The target is a stress-response A/B barrel domain-containing protein from Amycolatopsis jiangsuensis, and the sequence here may be just one domain of it. The site is a helical stretch and the strand that follows it. The binder is a nanobody, numbered sequentially along its chain rather than by an antibody scheme.

Target sequence: MFRHVFLLTVQPSASPAEIERLITELRALPERISEIRRYEVVPDAGFQDGNAALMLIADFDSFGDYETYRDHPEHLGLIAECVKPISAGFSRLQFHLDDERPQLP

Starting nanobody: QVQLQESGGGLVQAGGSLRLSCAASAAIFARSFFGWYRQAPGKERAAAAAAGGGYSYYAADSVKGRFTISRDNAKNTVYLQMNSLKPEDTAVYYCAAFDIQGIDEDYWGQGTQVTVSS

Backbone model:
């Protein structure tokens, strides 16, 4: 299992409506891209300045399936229309998961 | 520093065609997907077309079938072919290069004016 984590920072001029549209369109992607095994979009709670506006957690069977998602026409369109007009930057973290769920101490 | 160079804009009559060009460095071209954006007077900049991973995206049905995005890998150049132009297509057109992998900066061109007369 391959996990992709994405944090988006938005421009100060980004409206709440633009952010809500992005979240809605992201949450609809698993219906259109079959390689997605898990897809969670979480908005920031808003308690501190400087936080990212949202986090995405996406799971795939392999890095190759992630690459298919990355380059998918539906994903490309969403990035071009919803992400890049409001983006101020992003961070990405990727790792493999065991089939067994880890226990926290 | 300008990392992308647009050309091919100008004045054209309604029903005519233009081809916009966006030249990039080899490094930017290899690592990016590309978009064409347009900004009409008094409006926000909006996506017109994008290309990456062998796929193309077109922002609205009104441009689909009239606009075609393409790449020339030998020249590190992205094109926007615009056919059947309408006065509503009048805008400043911007080329953009986006690093899907998130390591490098996004790059934007300075824009090229397209004016479609009736």

At the outset, the binder's Phe33 in CDR1 lies against target Leu76 and Ile79, while framework Tyr37 and Ala47 meet target Ala80. CDR2 covers the helical surface from Asp71 to Glu81, and CDR3 reaches the target's Arg70, Lys84 and Arg92. All structures and effects on binding are computed, not measured, and reflect how a structure prediction model judges the interface. Every mutation is in the binder, and each candidate is compared with the parent sequence, the best design up to that point.

With Ser56Val/Tyr57Trp/Gln101Asn, predicted affinity stays about where it was, and the parent sequence is kept. Trp57 still covers target Gly77 and Glu81, trading Leu76 for Ala80, but lacks the tyrosine's hydrogen bond to Glu81. Val56 makes no lasting contact, and binder Tyr55 leaves Asp71. Asn101 preserves the hydrogen bond to target Arg92, which uses the binder's backbone and so needs no particular side chain.

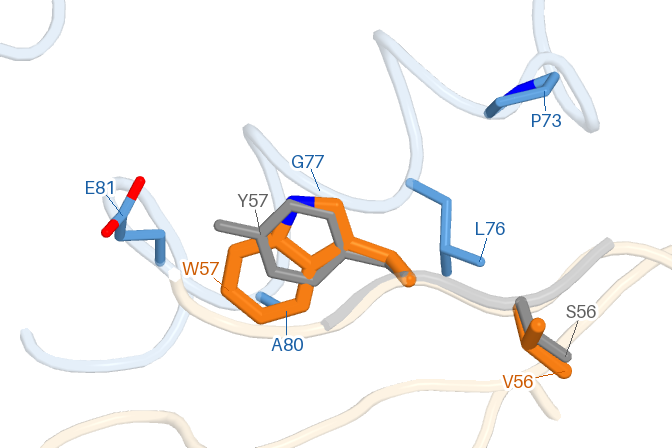
Tyr57Trp and Ser56Val beside target Leu76, Gly77, Ala80 and Glu81, with old side chains gray, new ones orange and target residues blue. Each close-up shows one of several predicted models, with close polar atoms joined by dashes; the discussion ignores those that don't recur across predictions.

Gly52Phe/Tyr55Trp is evaluated next, and the computed effect on binding is unfavorable. The candidate has no reliable pose, so its contacts cannot be read. In the parent sequence, Gly52 grazes target Asp71 and Leu76, and Tyr55 rests on Asp71 and Pro73. Enlarging both may crowd CDR2 against the helix.

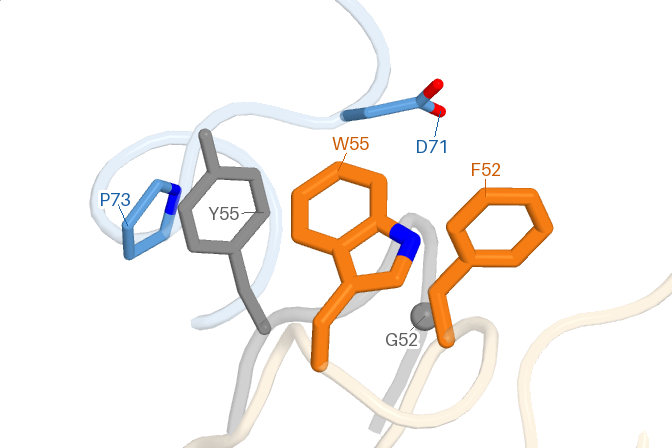
Tyr55Trp and Gly52Phe, overlaid on the parent's pose, near target Asp71 and Pro73.

The Phe98Leu/Ile100Leu/Gly102Asn candidate's predicted engagement with the target fades, and its placement becomes uncertain. Phe98 ordinarily lies against target Lys84, and Ile100 against Arg70. These long side chains offer hydrocarbon stems to pack on, and leucines may fit them less well. Asn102 also replaces a flexible glycine near target Phe90 and Arg92.

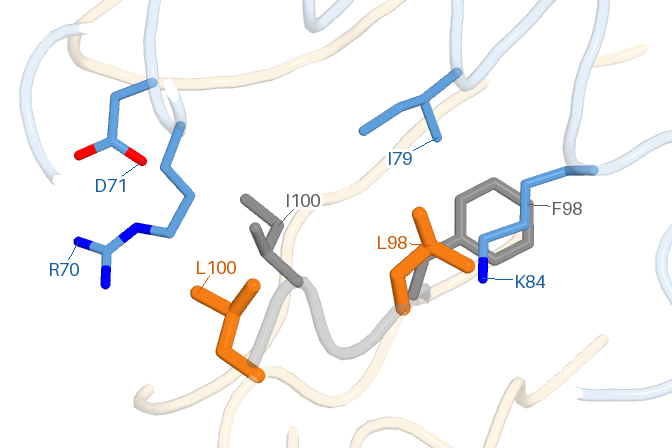
Ile100Leu and Phe98Leu, overlaid on the parent's pose, with target Arg70, Ile79 and Lys84.

With Ala51Gly/Phe98Leu, predicted affinity falls, again without a dependable pose. Ala51 only brushes target Leu76, so suspicion turns to the lost ring against Lys84, although a new glycine could also loosen CDR2.

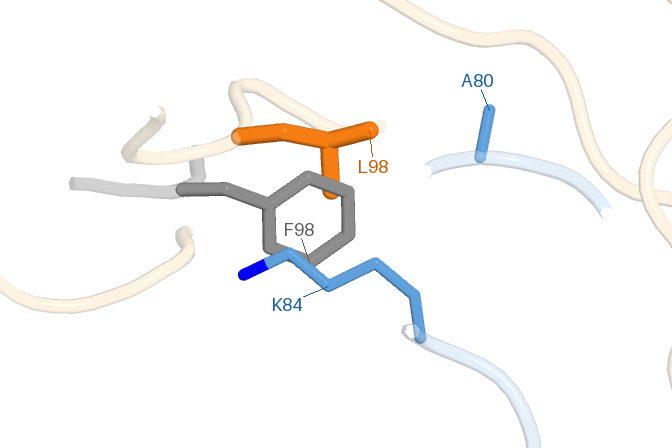
Phe98Leu beside target Ala80 and Lys84.

For Phe33Trp/Tyr55Phe/Tyr57Asp, the computed call is unfavorable, and no clear binding arrangement emerges. Tryptophan may be too large for Phe33's place on target Leu76 and Ile79. Asp57 replaces a hydrogen-bond partner of target Glu81 with a like charge, while Phe55 removes a hydroxyl from the ring beside Asp71.

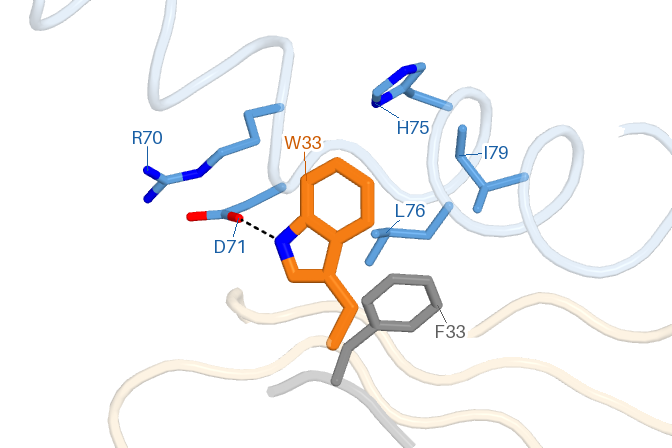
Phe33Trp among target Arg70, Asp71, Leu76 and Ile79.

The Ala50Lys/Ala51Phe candidate's engagement is predicted to weaken, and it cannot be placed with confidence. Ala50 sets a single methyl group against target Leu76, with Ala51 barely in reach. A long, charged lysine seems a poor match for that nonpolar spot, though the added ring may contribute.

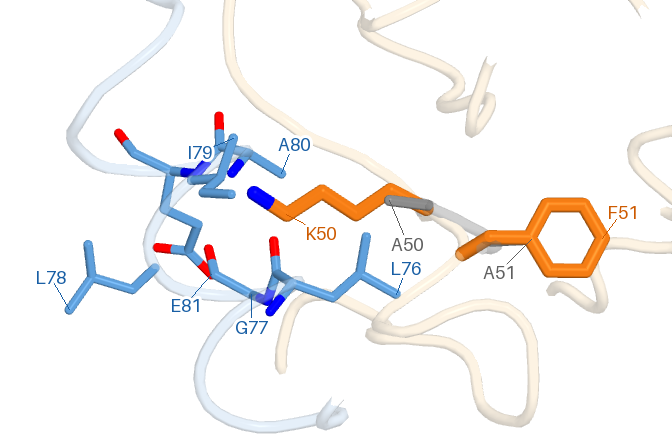
Ala50Lys and Ala51Phe, overlaid on the parent's pose, near target Leu76, Ile79 and Ala80.

With Ala50Tyr/Gly53Arg/Tyr55Arg, modelled affinity drops and the pose is unresolved. Arginines might seem suited to target Asp71, which both Gly53 and Tyr55 approach. However, the candidate also gives up the ring on Pro73 and puts a bulky one where Ala50 meets Leu76, possibly overfilling that space.

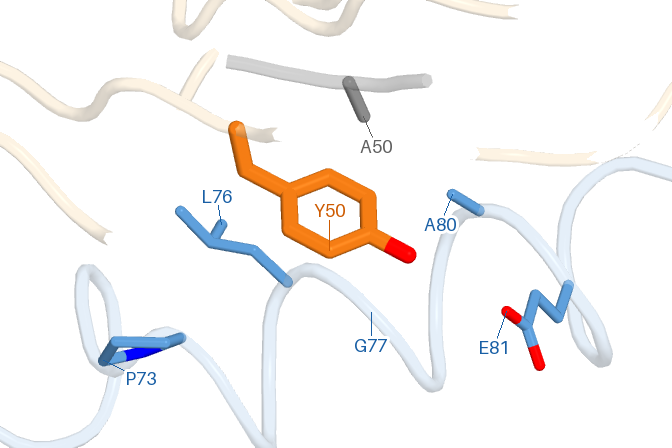
Ala50Tyr beside target Pro73, Leu76, Gly77 and Ala80.

For Ser56Thr/Ile100Tyr/Ile103Pro, the computed call is strongly favorable, and this candidate becomes the parent sequence. Tyr100 keeps isoleucine's packing on target Arg70 and its backbone hydrogen bond to Arg92, but now offers an aromatic face, a common partner for arginine. Thr56 only skims Leu76, and Pro103 has no stable contact, though proline may stiffen CDR3. Elsewhere, binder Phe33 gains Arg70, Ala96 packs against Lys84, and the backbone of Ala97 hydrogen-bonds to that lysine. Binder Ala47 stops packing on Ala80, and Asp106 on Lys84, though the Asp106 salt bridge survives. The gain cannot be assigned to one mutation.

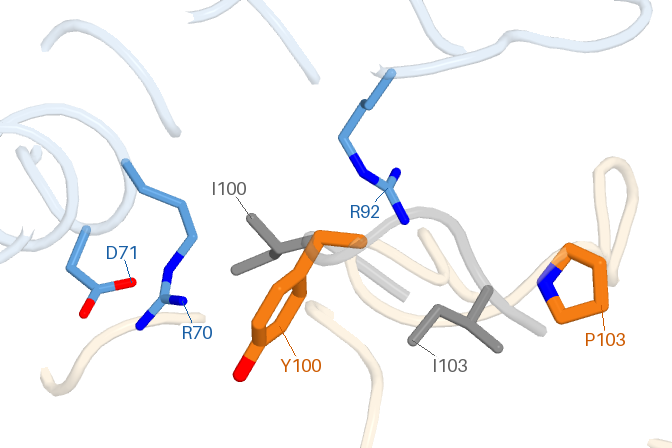
Ile100Tyr and Ile103Pro with target Arg70, Asp71 and Arg92.

The Ala97Gln/Asp106Phe candidate's predicted engagement fades sharply, leaving no trustworthy pose. Both positions hold target Lys84 in the parent sequence. Phenylalanine cannot replace the aspartate's salt bridge, and glutamine's bulk may disturb the backbone hydrogen bond from position 97.

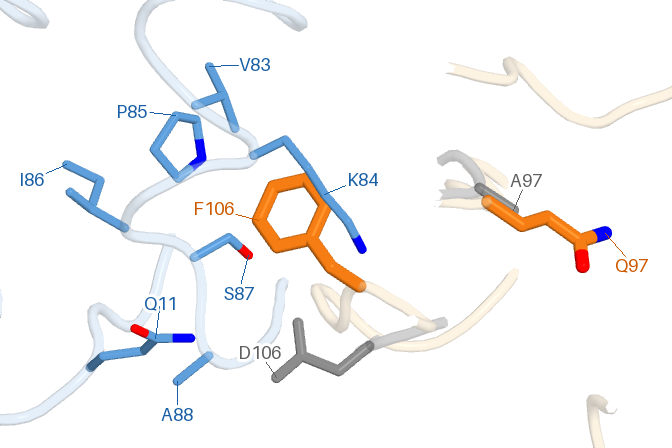
Asp106Phe and Ala97Gln, overlaid on the parent's pose, near target Val83, Lys84 and Pro85.

With Phe33Tyr/Gly52Gln, predicted affinity falls steeply and the binder finds no convincing placement. Phe33 sits among target Arg70, Leu76 and Ile79, where an added hydroxyl could be buried without a partner. Gln52 meanwhile adds a side chain where glycine passes close to Asp71 and Leu76.

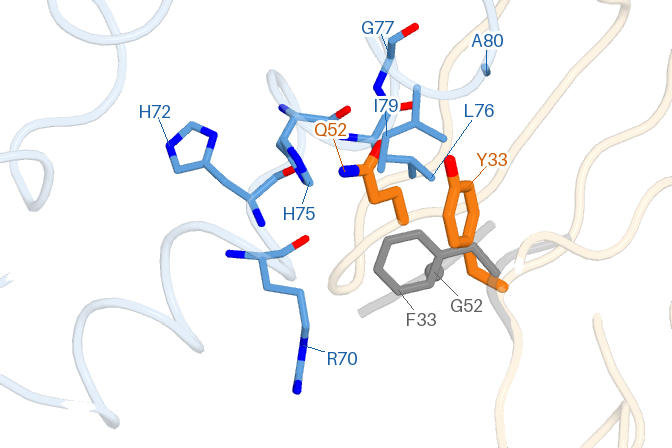
Phe33Tyr and Gly52Gln, overlaid on the parent's pose, with target Arg70, Leu76 and Ile79.

Phe33Ile/Gly52Thr/Gly54Ser is computed to be strongly unfavorable for binding, with no reliable pose. Isoleucine keeps position 33 nonpolar but lacks the flat ring that spans target Arg70, Leu76 and Ile79. Gly54 makes no steady contact, yet replacing it along with Gly52 may restrict the shape of CDR2.

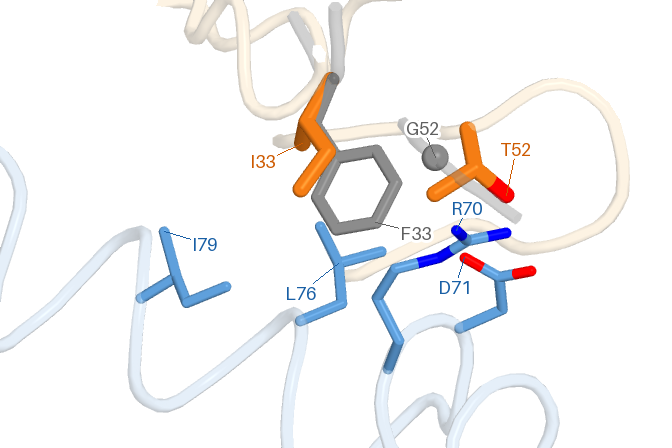
Phe33Ile and Gly52Thr near target Arg70, Asp71, Leu76 and Ile79.

The Phe98Met/Tyr100Val/Asp106Glu candidate's modelled engagement declines greatly, and its position is uncertain. It removes two rings, one on target Ile79, Ala80 and Lys84 and the other on Arg70, so lost packing is a plausible cause. Glu106 retains the charge that pairs with Lys84 but changes its reach.

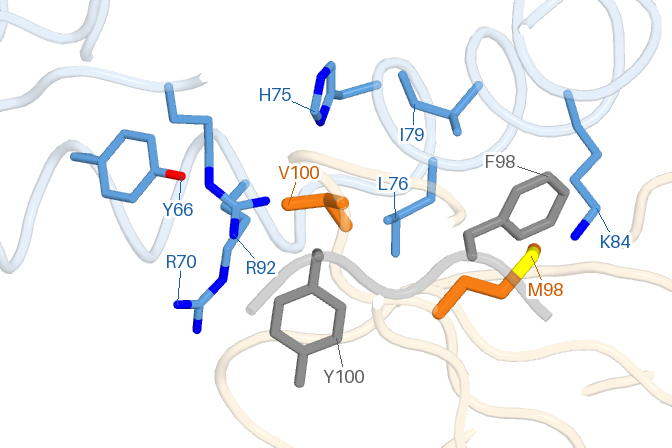
Tyr100Val and Phe98Met with target Arg70, Ile79, Lys84 and Arg92.

With Ala51Phe/Tyr100Glu/Gly102Trp, predicted affinity falls, although a pose remains. Glu100 keeps the backbone hydrogen bond to target Arg92 and adds a salt bridge to it, but abandons Arg70. Phe51 and Trp102 only graze Leu76 and Phe90, respectively. Binder Phe33 loses Arg70 and Ala50 loses Leu76, while Tyr37 gains packing on Ala80. The new charge pair apparently does not repay the lost packing.

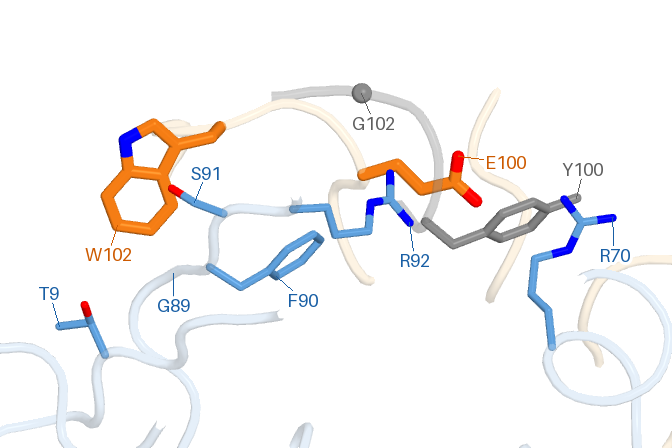
Tyr100Glu and Gly102Trp beside target Arg70, Phe90 and Arg92.

The computed call on Gly52His/Phe98Leu is strongly unfavorable, and no firm pose emerges. Histidine adds bulk near target Asp71 and Leu76, while leucine offers less surface to Ile79, Ala80 and Lys84. Every replacement so far at either position has accompanied a predicted loss, though always alongside other mutations.

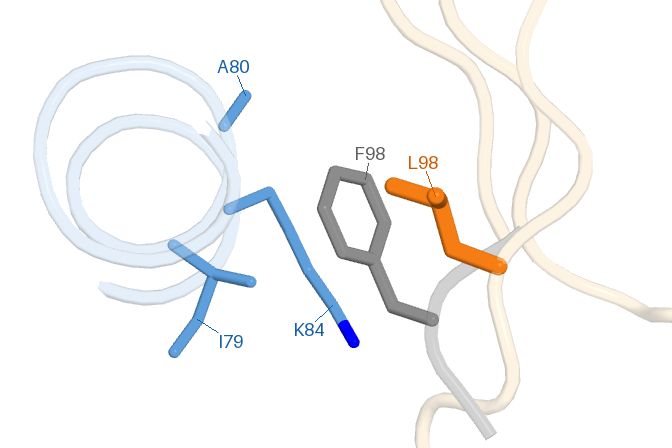
Phe98Leu against target Ile79, Ala80 and Lys84.

The Ala50Tyr/Tyr57Trp/Gly102Leu candidate's engagement is predicted to fade markedly, with no dependable placement. Trp57 would forfeit the hydroxyl that bonds to target Glu81, but it was tolerated earlier, and a large residue at 102 has been compatible with a pose. Crowding of target Leu76 by Tyr50 is therefore the leading suspect.

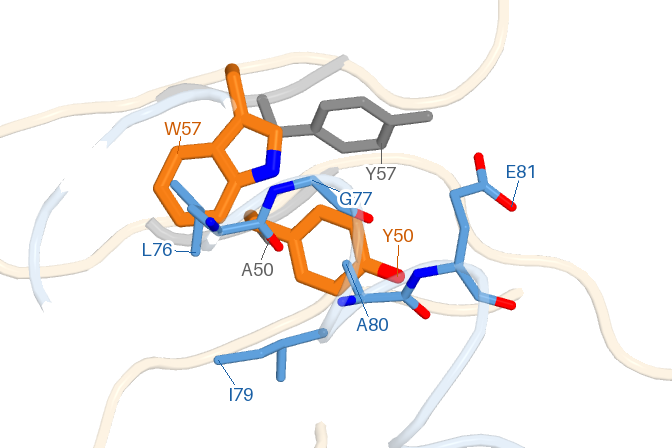
Tyr57Trp and Ala50Tyr, overlaid on the parent's pose, along target Leu76, Gly77, Ala80 and Glu81.

With Ala59Arg/Glu105Met, predicted affinity plunges and the binder shifts. Ala59 only brushed target Glu81, whereas Arg59 packs on it and forms a salt bridge with Glu25, at the price of approaching the positive Arg32. Met105 loses the glutamate's faint contact with Lys84. Binder Tyr37 moves its packing from Lys84 to Ala80, Ala47 gains Glu81 and Tyr100 hydrogen-bonds to Asp71, while Phe33 loses Arg70 and Ala50 loses Leu76. Repulsion and the removal of a negative charge near Lys84 may outweigh the new contacts.

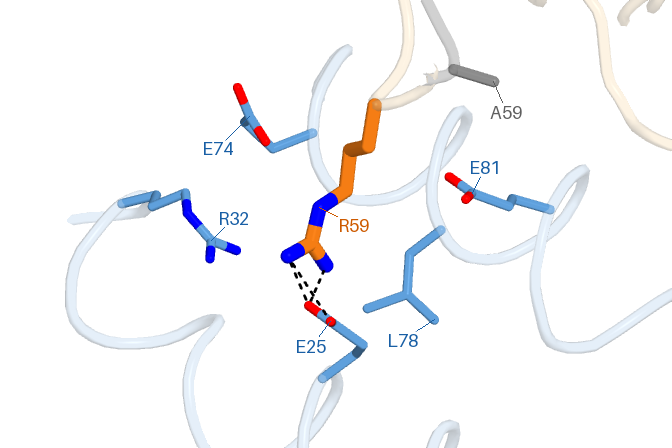
Ala59Arg near target Glu25, Arg32 and Glu81, with the parent overlaid on the new pose.

For Tyr57Phe/Tyr100Leu, the computed effect on binding is unfavorable. Phe57 cannot hydrogen-bond to target Glu81, and the tyrosine's broad contact dwindles to a light touch on Pro73 and Leu76. Leu100 keeps the backbone bond to Arg92 but no longer packs on Arg70. Binder Thr56 takes over Pro73 from Tyr55 and bonds to the Asp71 backbone, and Ala47 regains Ala80, evidently without making up the difference.

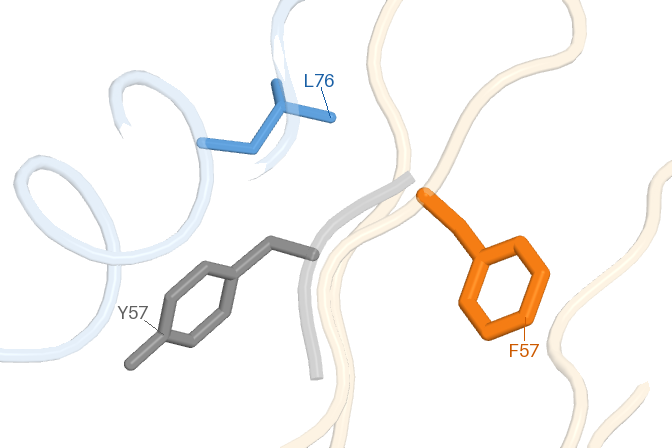
Tyr57Phe beside target Leu76, with the parent overlaid on the new pose.

The Phe33Leu/Tyr55Gly/Glu105Lys candidate's predicted engagement weakens severely, and its pose is unreliable. It takes one ring away from target Arg70, Leu76 and Ile79 and another from Pro73. It also reverses a charge near target Lys84, which could turn attraction into repulsion.

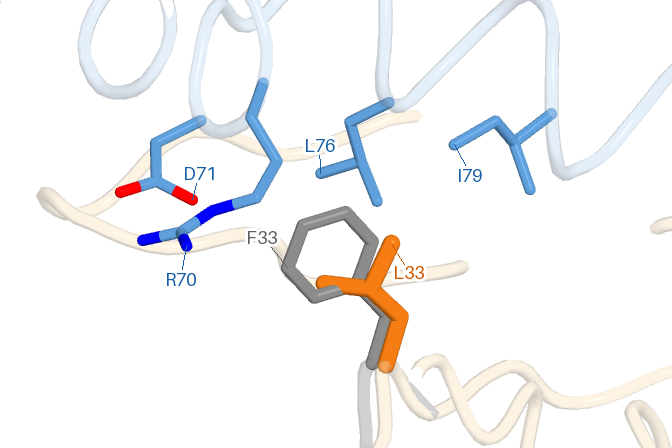
Phe33Leu, overlaid on the parent's pose, with target Arg70, Leu76 and Ile79.

With Tyr58Trp/Asp99Ser, predicted affinity rises greatly, and both mutations are kept. Tyr58 had no stable contact, but in a shifted pose Trp58 lies across target Pro73, Gly77 and Glu81. Glycine leaves a flat patch on a helix, which plausibly suits a broad indole ring. Ser99, like the aspartate, only skims Phe90 and Arg92. Binder Thr56 gains a hydrogen bond to the Asp71 backbone and Tyr37 trades packing on Lys84 for Ala80, while Phe33 loses Arg70 and Ala50 loses Leu76. Those same losses appeared in poorer candidates, so they do not decide the outcome alone. Trp58 is the more visible explanation, but Ser99 may contribute.

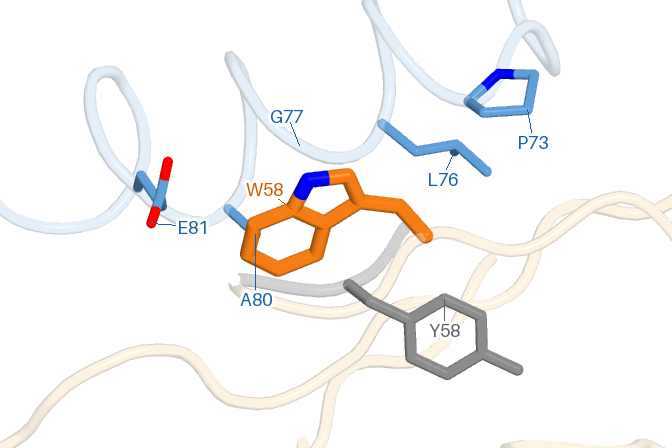
Tyr58Trp with target Pro73, Gly77 and Glu81, the parent overlaid on the new pose.

The best design overall carries Ser56Thr/Tyr58Trp/Asp99Ser/Ile100Tyr/Ile103Pro. It has a confidently modelled interface and is predicted to bind far better than the starting nanobody.

Final sequence: QVQLQESGGGLVQAGGSLRLSCAASAAIFARSFFGWYRQAPGKERAAAAAAGGGYTYWAADSVKGRFTISRDNAKNTVYLQMNSLKPEDTAVYYCAAFSYQGPDEDYWGQGTQVTVSS

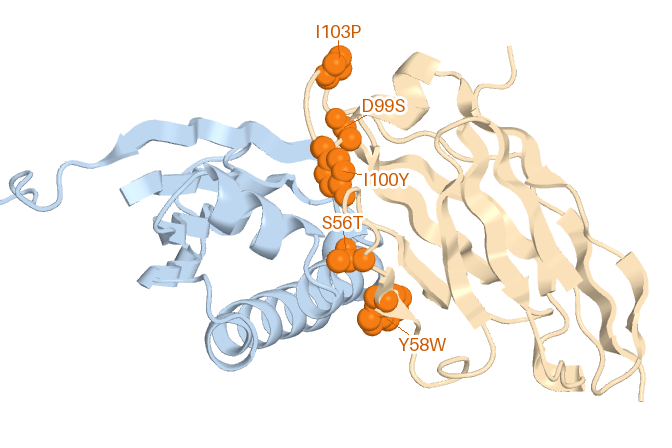
The final complex, with the target pale blue, the binder pale orange and side chains that differ from the start as orange spheres.

Against this target, the predictions favor aromatic packing along the helical surface: binder Phe33 on target Leu76 and Ile79, Trp58 over Pro73, Gly77 and Glu81, Phe98 against Lys84, and Tyr100 against Arg70. Framework Tyr37 and Ala47 cover target Ala80, with Tyr37 also bonding to its backbone.

Polar contacts complete the fit. Target Asp71 takes hydrogen bonds from the binder's Gly53 backbone and from Thr56 and Tyr100. Along the strand, binder Asp104 packs on Phe90 and bonds to its backbone, and the backbone of position 100 bonds to Arg92. Target Lys84 pairs with an acidic side chain, binder Asp106.

Because mutations were always combined, the cautions are inferences. The predictions favor keeping binder positions 50 and 52 small, retaining phenylalanine at 33 and 98, and keeping tyrosine at 100. They disfavor removing negative charge near target Lys84, placing positive charge near Arg32, and giving up ring packing for a new salt bridge.